Student: The target is a DUF2218 domain-containing protein from Aurantimicrobium: MSDFTLSEHADISIERPERYGKQLASHISHKTEVSEIEGGWQAKIRTGEGKILPQTETLVLEAQAHDEETLAIVKDVLEHHLRKFAAKLEPFDVHWEKTSEV

The starting design is a 94-residue minibinder: SPGETPEERRLRRELRRLVRELKRAIAEFIRRYRVSREIVELFEIYEKTEDPEEAYYKLVDIVYDLAEEFGDEVEELKELLDKLMDVVDKLEDF

This is the structural model for those sequences.
């Protein structure tokens, strides 16, 4: 499943991105396979994949899938749970952009 | 809520029980350690949450804040949180 045809990412301005990224990864790991990767965590969601990649001042979410329906599910799982965990924070925007291929 | 299945009702009772247990454990942690005023004040607000699913998400937030400050001292709280996550997972769909 590593050769996905669809890929999007969201760069989220949020305080303590590693702290919230870890919380998100931990929660998802109770429902599906989550593994540590360089820079964060990788979660299998349906037939697609999500990545949780904290940076210095942002939390990067990636969603990858073979079809648009699965891609939408991956994006929703990541975004929905992050918003629940970070509800006390100032509202933040989540803007999904297509990830450029080389 | 009206129309719940017997299994959903059982899971919600278990969730309420575990939420109460977690609230008690966090309160004990706060008494034992010098927890920051910000976290204590947030916990005082969150423990009043009546809906157990909403309470779960708020209390998880407290436990992760404590873990960032106190590290391995929160292991007992994390064990309770794992049990709560299992129940919430069964109530959620994704």
């Amino acid at each position: 499943m590593s050769d996905f045809t669809l890929s999007e990412h969201a760069d989220i301005s949020i305080e303590r991105p590693e702290r919230y990224g870890k919380q998100l990864a931990s929660h998802i790991s109770h429902k599906t396979e989550v593994s540590e990767i360089e820079g964060g965590w990788q979660a299998k969601i349906r037939t697609g994949e999500g990545k949780i990649l904290p940076q210095t001042e942002t939390l990067v979410l990636e969603a990858q899938a073979h079809d648009e329906e699965t891609l939408a599910i991956v994006k929703d799982v990541l975004e929905h749970h992050l918003r629940k965990f970070a509800a006390k924070l100032e509202p933040f925007d989540v803007h999904w952009e297509k990830t450029s291929e080389v | 809520s009206p129309g719940e299945t017997p299994e959903e009702r059982r899971l919600r009772r278990e969730l309420r029980r575990l939420v109460r247990e977690l609230k008690r454990a966090i309160a004990e942690f706060i008494r034992r350690y010098r927890v920051s005023r910000e976290i204590v004040e947030l916990f005082e607000i969150y423990e009043k949450t009546e809906d157990p699913e909403e309470a779960y998400y708020k209390l998880v937030d407290i436990v992760y804040d404590l873990a960032e400050e106190f590290g391995d001292e929160v292991e007992e709280l994390k064990e309770l949180l794992d049990k709560l996550m299992d129940v919430v997972d069964k109530l959620e769909d994704f």

Where do they meet?

Tutor: On a mostly helical face of the target. The binder's third helix lies along the target's Gln23, Ser26, His27 and Phe85 and reaches its basic Arg16, Arg19 and Lys88. The binder's fourth helix and tail meet the target's His30, Lys31, Arg46, Val77 and His81. All the structures here, and the binding outcomes drawn from them, are computed rather than measured.

Student: With that design as the baseline, what does Y64R do?

Tutor: Predicted binding is greatly reduced. The binder's Tyr64, in the third helix, rests against the target's Gln23 and hydrogen-bonds to its Ser26. With arginine, the binder has no reliable placement. Losing the ring and adding positive charge near a basic patch may both contribute.

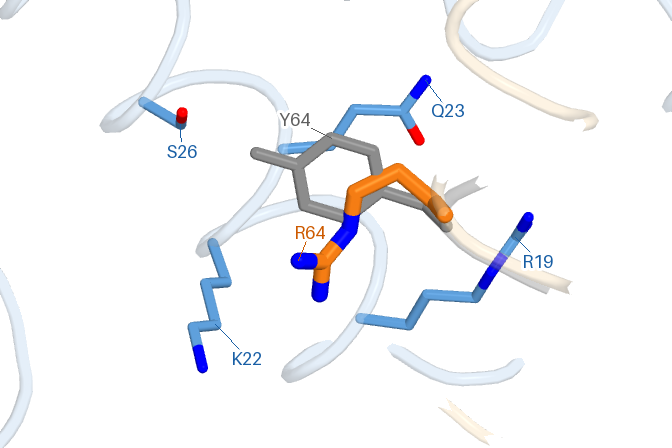
Y64R, with the old side chain in gray, the new one in orange, and target Arg19, Lys22, Gln23 and Ser26 in blue. These views use one predicted model apiece and draw its polar contacts as dashes; the text goes by what most predictions agree on, which may be fewer bonds.

Student: What about V60S, in the same helix?

Tutor: This variant is expected to be a much stronger binder, and it becomes the baseline. Valine lies against the target's Gln23 and Phe85. Serine still touches Phe85 but hydrogen-bonds to Gln23, whose amide probably prefers a polar partner. Elsewhere, binder Tyr56 gains contact with Phe85, while binder Phe94 loses a backbone hydrogen bond to target Arg46.

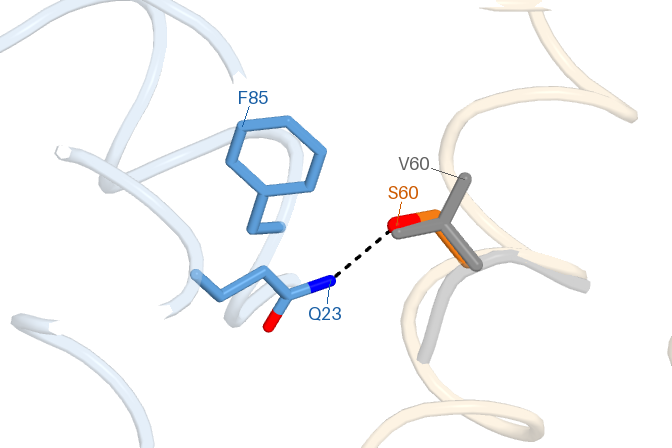
V60S beside target Gln23 and Phe85.

Student: How does Y56F compare?

Tutor: It is predicted to destabilize the complex. The binder's Tyr56 hydrogen-bonds to target His27 and leans on both His27 and Phe85. With phenylalanine, the binder sits differently and the ring only grazes target Arg19 and Gln23. The missing hydroxyl may help set the binder's orientation.

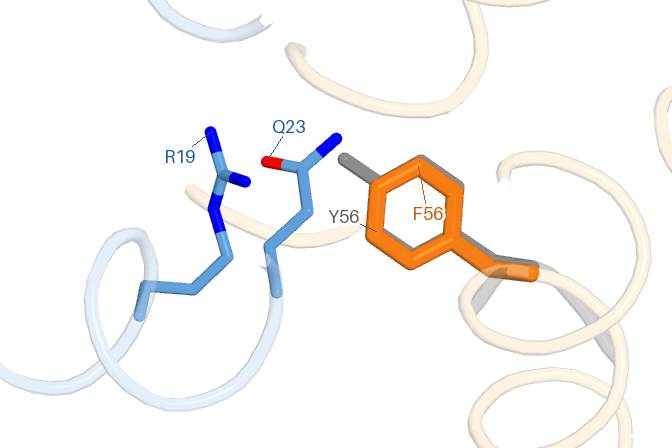
Y56F near target Arg19 and Gln23, with the old binder laid onto the new pose.

Student: And Y57K, next door?

Tutor: Predicted binding is sharply reduced. The ring of binder Tyr57 nestles among the target's His27, His81, Lys84 and Phe85, and the lysine variant has no dependable pose. A flexible, positive chain is probably a poor substitute for a broad aromatic surface, especially beside another lysine.

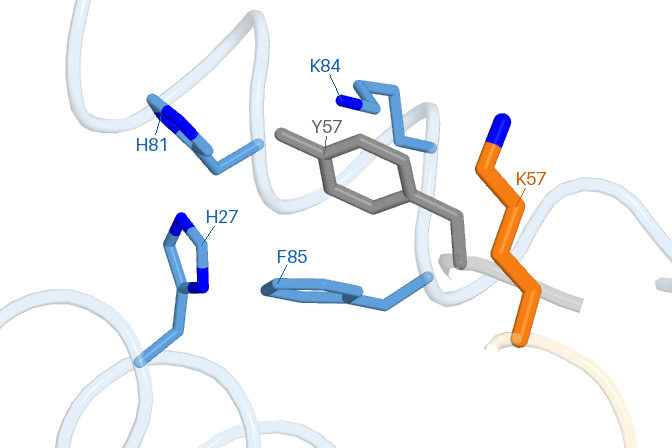
Y57K with target His27, His81, Lys84 and Phe85.

Student: What happens with E68K/D82E?

Tutor: The pair is expected to give a much weaker binder. Binder Glu68 forms a salt bridge with target Arg16 and touches Arg19, whereas lysine finds no lasting partner. In the fourth helix, binder Glu82 hydrogen-bonds to target His30, which Asp82 only touches. Binder Asp86 loses its own bond to His30, and binder Tyr57 parts from target His81. Charge reversal beside the arginines is a plausible cause, but neither swap appears alone.

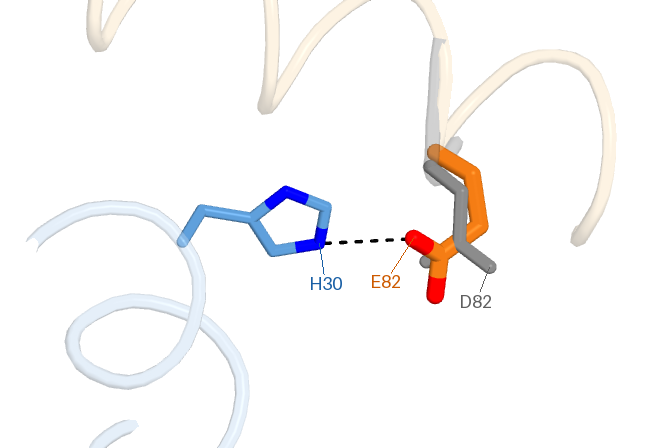
D82E beside target His30.

Student: And S60A/E68K?

Tutor: This is predicted to destabilize the complex greatly, and the binder cannot be placed with confidence. Alanine lacks the hydroxyl that bonds to target Gln23, and lysine removes the acid facing target Arg16. Either could matter.

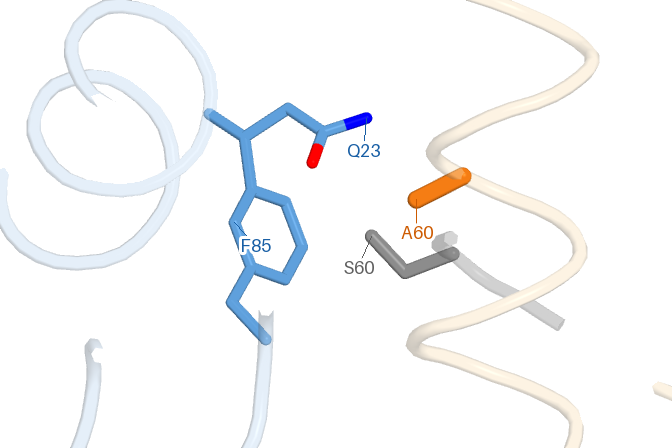
S60A with target Gln23 and Phe85.

Student: What does Y64L/M85I do?

Tutor: Predicted binding is reduced. Binder Tyr64 touches the target's Lys22 and Gln23 and bonds to its Ser26, while leucine touches its Arg19 and Gln23 with no hydrogen bond. In the fourth helix, binder Met85 reaches target Ser26 and His30, but isoleucine reaches only His30. Among other shifts, binder Ser60 loses its bond to Gln23, and binder Tyr57 gains one to target His81. The two swaps' effects can't be separated here.

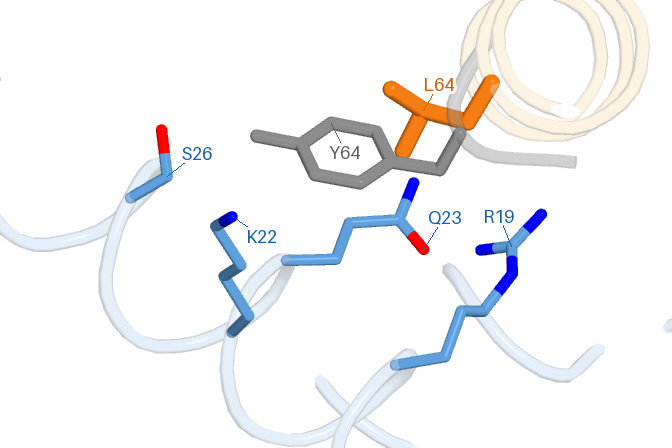
Y64L with target Arg19, Lys22, Gln23 and Ser26.

Student: How about D65S?

Tutor: It is expected to be a weaker binder. From the third helix, binder Asp65 forms salt bridges with target Arg16, Arg19 and Lys88. Serine offers just a hydrogen bond to Arg19. Binder Glu68 picks up a salt bridge to Arg19, but apparently that doesn't replace an acid in the middle of this basic cluster.

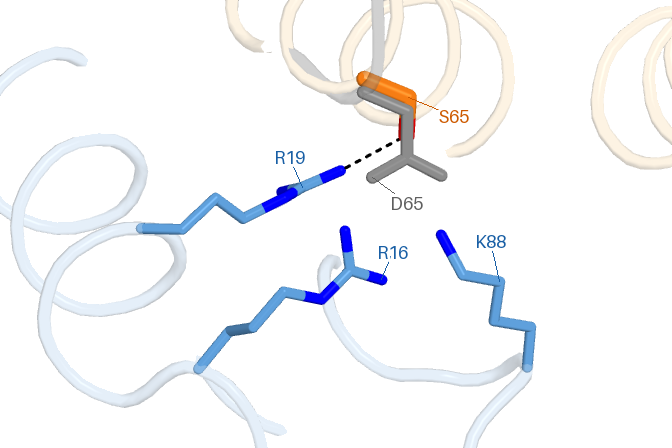
D65S among target Arg16, Arg19 and Lys88.

Student: And D61W, one turn away?

Tutor: The swap is predicted to destabilize the complex. Binder Asp61 pairs with the charges of target Arg19 and Lys88. Tryptophan keeps the backbone hydrogen bond to Arg19, lies against both residues, and touches and bonds to target Tyr20. However, the salt bridges go, as do those from binder Asp65 to the same partners. Charge pairing seems worth more here than added surface.

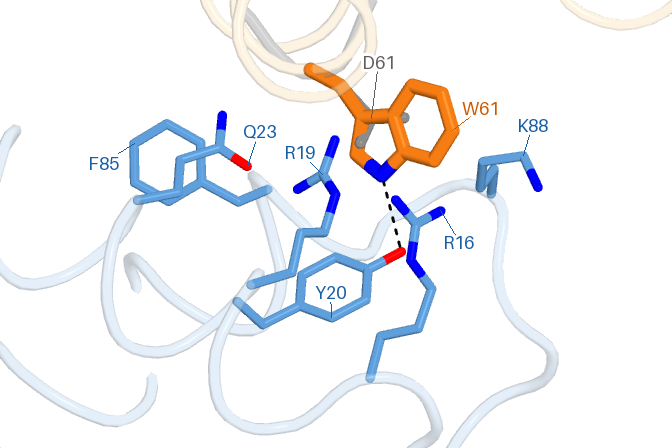
D61W with target residues including Arg19, Tyr20 and Lys88.

Student: What about Y56F/E79Y?

Tutor: Predicted binding is reduced. As with Y56F alone, the pose changes, and the ring leaves target His27 and Phe85 to brush Arg19 and Gln23. Binder position 79, in the fourth helix, has no persistent target contact with either side chain, so Y56F is the likelier cause.

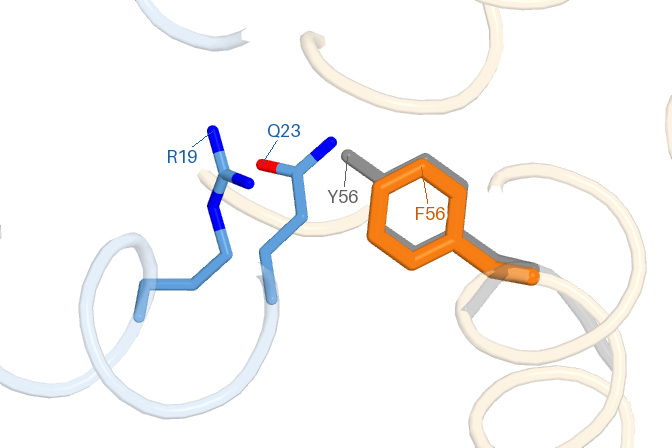
Y56F by target Arg19 and Gln23, with the old binder superimposed on the new pose.

Student: And T49E/M85A?

Tutor: Predicted binding is improved, so both swaps join V60S in the baseline. Binder position 49 is in a loop and makes no steady target contact before or after. Binder Ala85 keeps methionine's contact with target His30 but gives up Ser26. A salt bridge also appears between binder Glu54 and target Lys84. That may help, but the contacts don't reveal which swap is responsible.

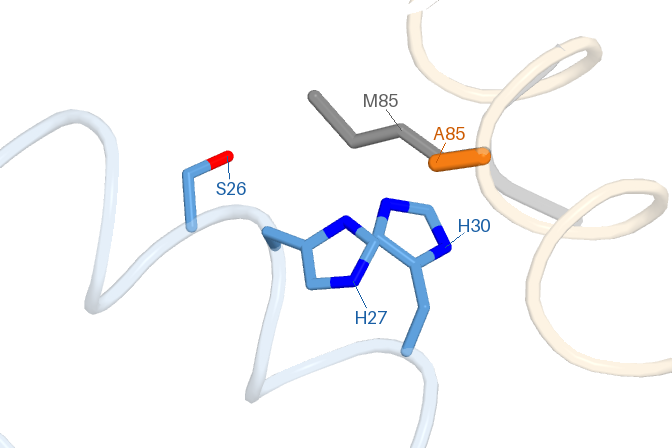
M85A with target Ser26, His27 and His30.

Student: How does D65T/D86A fare?

Tutor: It is expected to be a far weaker binder. Threonine trades binder Asp65's salt bridges to target Arg16, Arg19 and Lys88 for a hydrogen bond to Arg19. Alanine loses binder Asp86's hydrogen bond to target His30 and scarcely reaches that ring. Both helices lose polar interactions, and either loss may contribute.

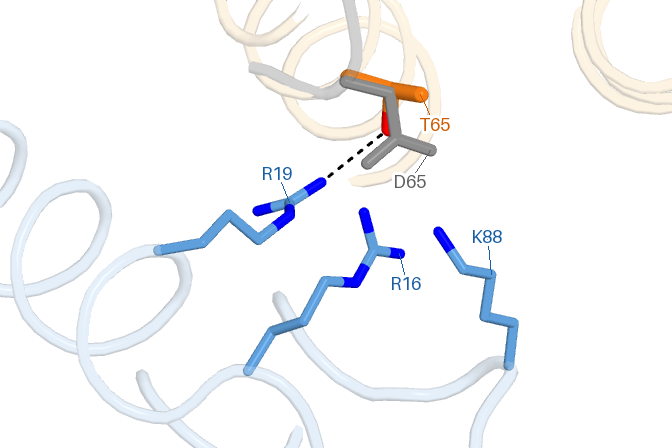
D65T with target Arg16, Arg19 and Lys88.

Student: What does F94Q do at the binder's tail?

Tutor: Predicted binding is greatly reduced. Binder Phe94 sits against target Lys31 and Val77, and in this baseline its backbone bonds to target Arg46. Glutamine holds no steady contact, and the binder adopts another pose. The hydrophobic ring probably anchors the tail in a way a polar amide cannot.

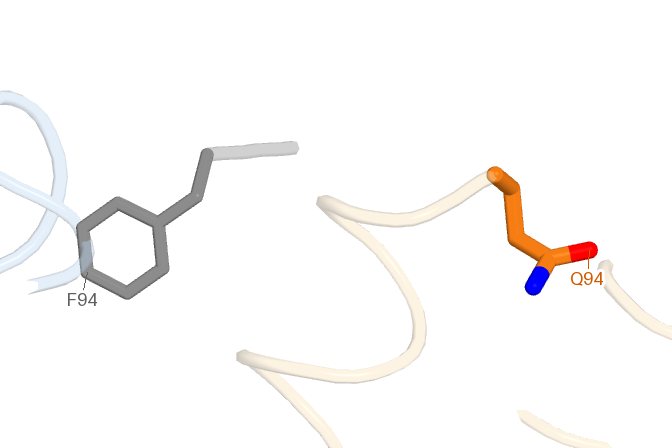
F94Q, with the old binder laid onto the new pose.

Student: What about Y64L by itself?

Tutor: It is predicted to destabilize the complex severely. Leucine again touches target Arg19 and Gln23, giving up Lys22 and the bond to Ser26. Binder Leu42 also loses contact with target Lys88, and binder Glu68 no longer rests on Arg19. Together with Y64R, this suggests the site suits tyrosine's combination of ring and hydroxyl.

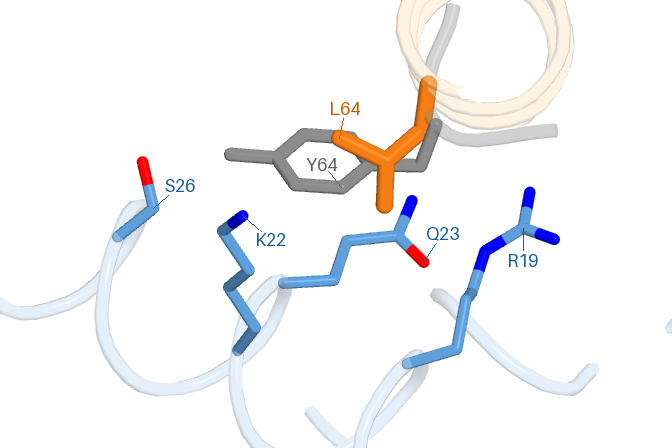
Y64L beside target Arg19, Lys22, Gln23 and Ser26.

Student: And E68Q?

Tutor: This variant is expected to be a weaker binder. Glutamine still lies against target Arg19, but the salt bridge to target Arg16 becomes a hydrogen bond. Since the two side chains are so similar in shape, the negative charge is probably what matters.

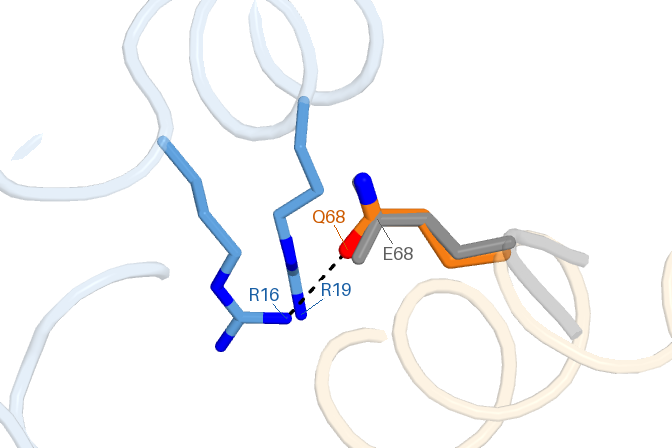
E68Q with target Arg16 and Arg19.

Student: What does D89T do in the fourth helix?

Tutor: It is predicted to stabilize the complex greatly, and it enters the baseline. Binder Asp89 touches target His30 and Lys31 and forms a salt bridge with the latter. Threonine gives up that bridge but touches both and reaches target His27. It hydrogen-bonds to His30's backbone, and its own backbone bonds to Lys31. In the tail, binder Glu92 gains a bond to His27, and the backbone of binder Asp93 gains one to target Arg46. A closer fit seems to outweigh the lost charge.

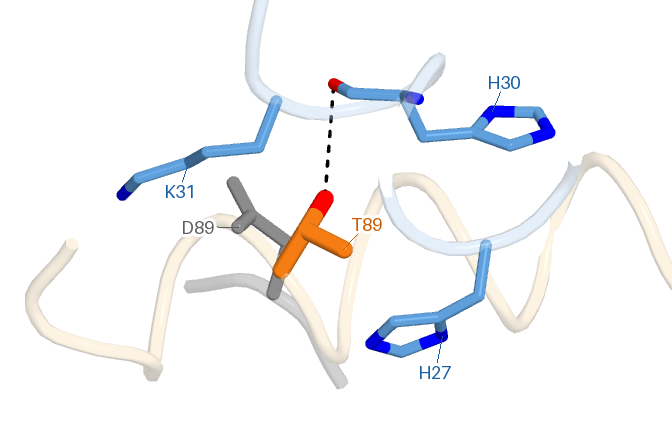
D89T with target His27, His30 and Lys31.

Student: How does F94Q behave on this baseline?

Tutor: Predicted binding is again sharply reduced. Binder Phe94 now lies among target Ile28, Lys31, Val77 and His81. Glutamine keeps none of these contacts and the pose changes, so the ring appears necessary even with Thr89 in the binder.

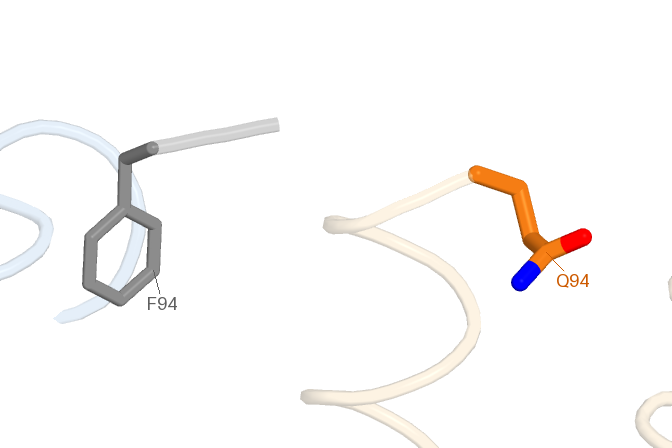
F94Q, with the old binder superimposed on the new pose.

Student: And S60H?

Tutor: Predicted binding is essentially unchanged, and the baseline keeps serine. Histidine likewise bonds to target Gln23 and touches Phe85. It also leans on Gln23, while binder Tyr64 loses its bond to target Ser26. Because histidine is much larger than serine, hydrogen bonding probably matters more at this position than small size.

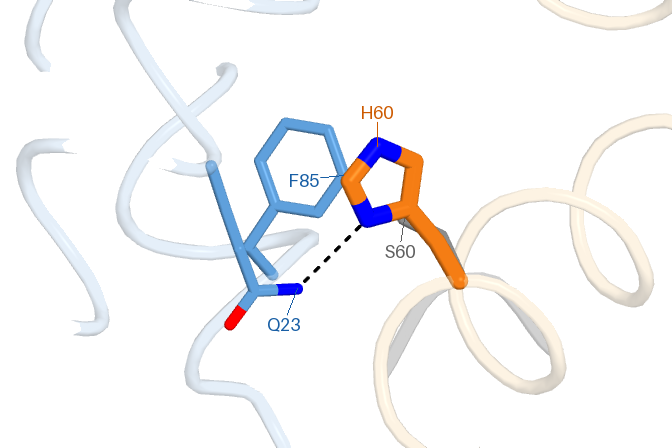
S60H beside target Gln23 and Phe85.

Student: Which design comes out best overall?

Tutor: The one carrying T49E/V60S/M85A/D89T: SPGETPEERRLRRELRRLVRELKRAIAEFIRRYRVSREIVELFEIYEKEEDPEEAYYKLSDIVYDLAEEFGDEVEELKELLDKLADVVTKLEDF

It is expected to be a much stronger binder than the start, and its interface is predicted with confidence.

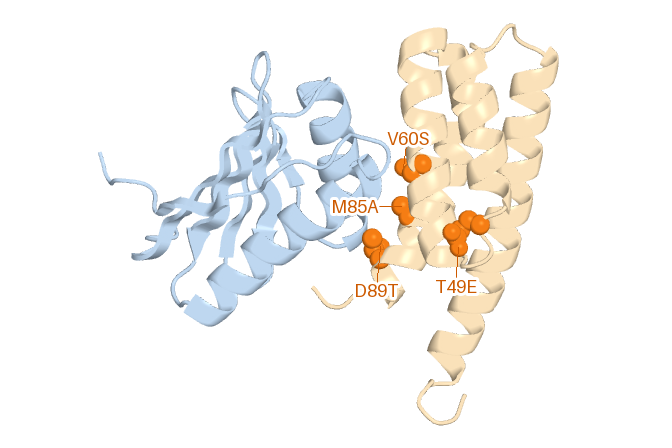
The final complex, with the target in pale blue, the binder in pale orange, and the side chains changed by T49E/V60S/M85A/D89T as orange spheres.

Student: So what does this target want from a binder?

Tutor: The predictions favor acids at binder positions 61, 65 and 68, facing the target's Arg16, Arg19 and Lys88. They favor tyrosines at 56 and 57 against the target's His27 and Phe85, another at 64 reaching its Ser26, and phenylalanine at 94 by its Lys31 and Val77. Binder position 60 does well with a hydrogen-bonding partner for target Gln23, and 89 with threonine against target His30 and Lys31. Alanine at 85 and glutamate at 49 are supported only as a pair.

The predictions argue against neutralizing or reversing the acids that face the basic cluster, even in exchange for more contact surface. They also disfavor dropping the hydroxyl of binder Tyr56, or replacing the binder's rings at 57, 64 and 94 with non-aromatic side chains.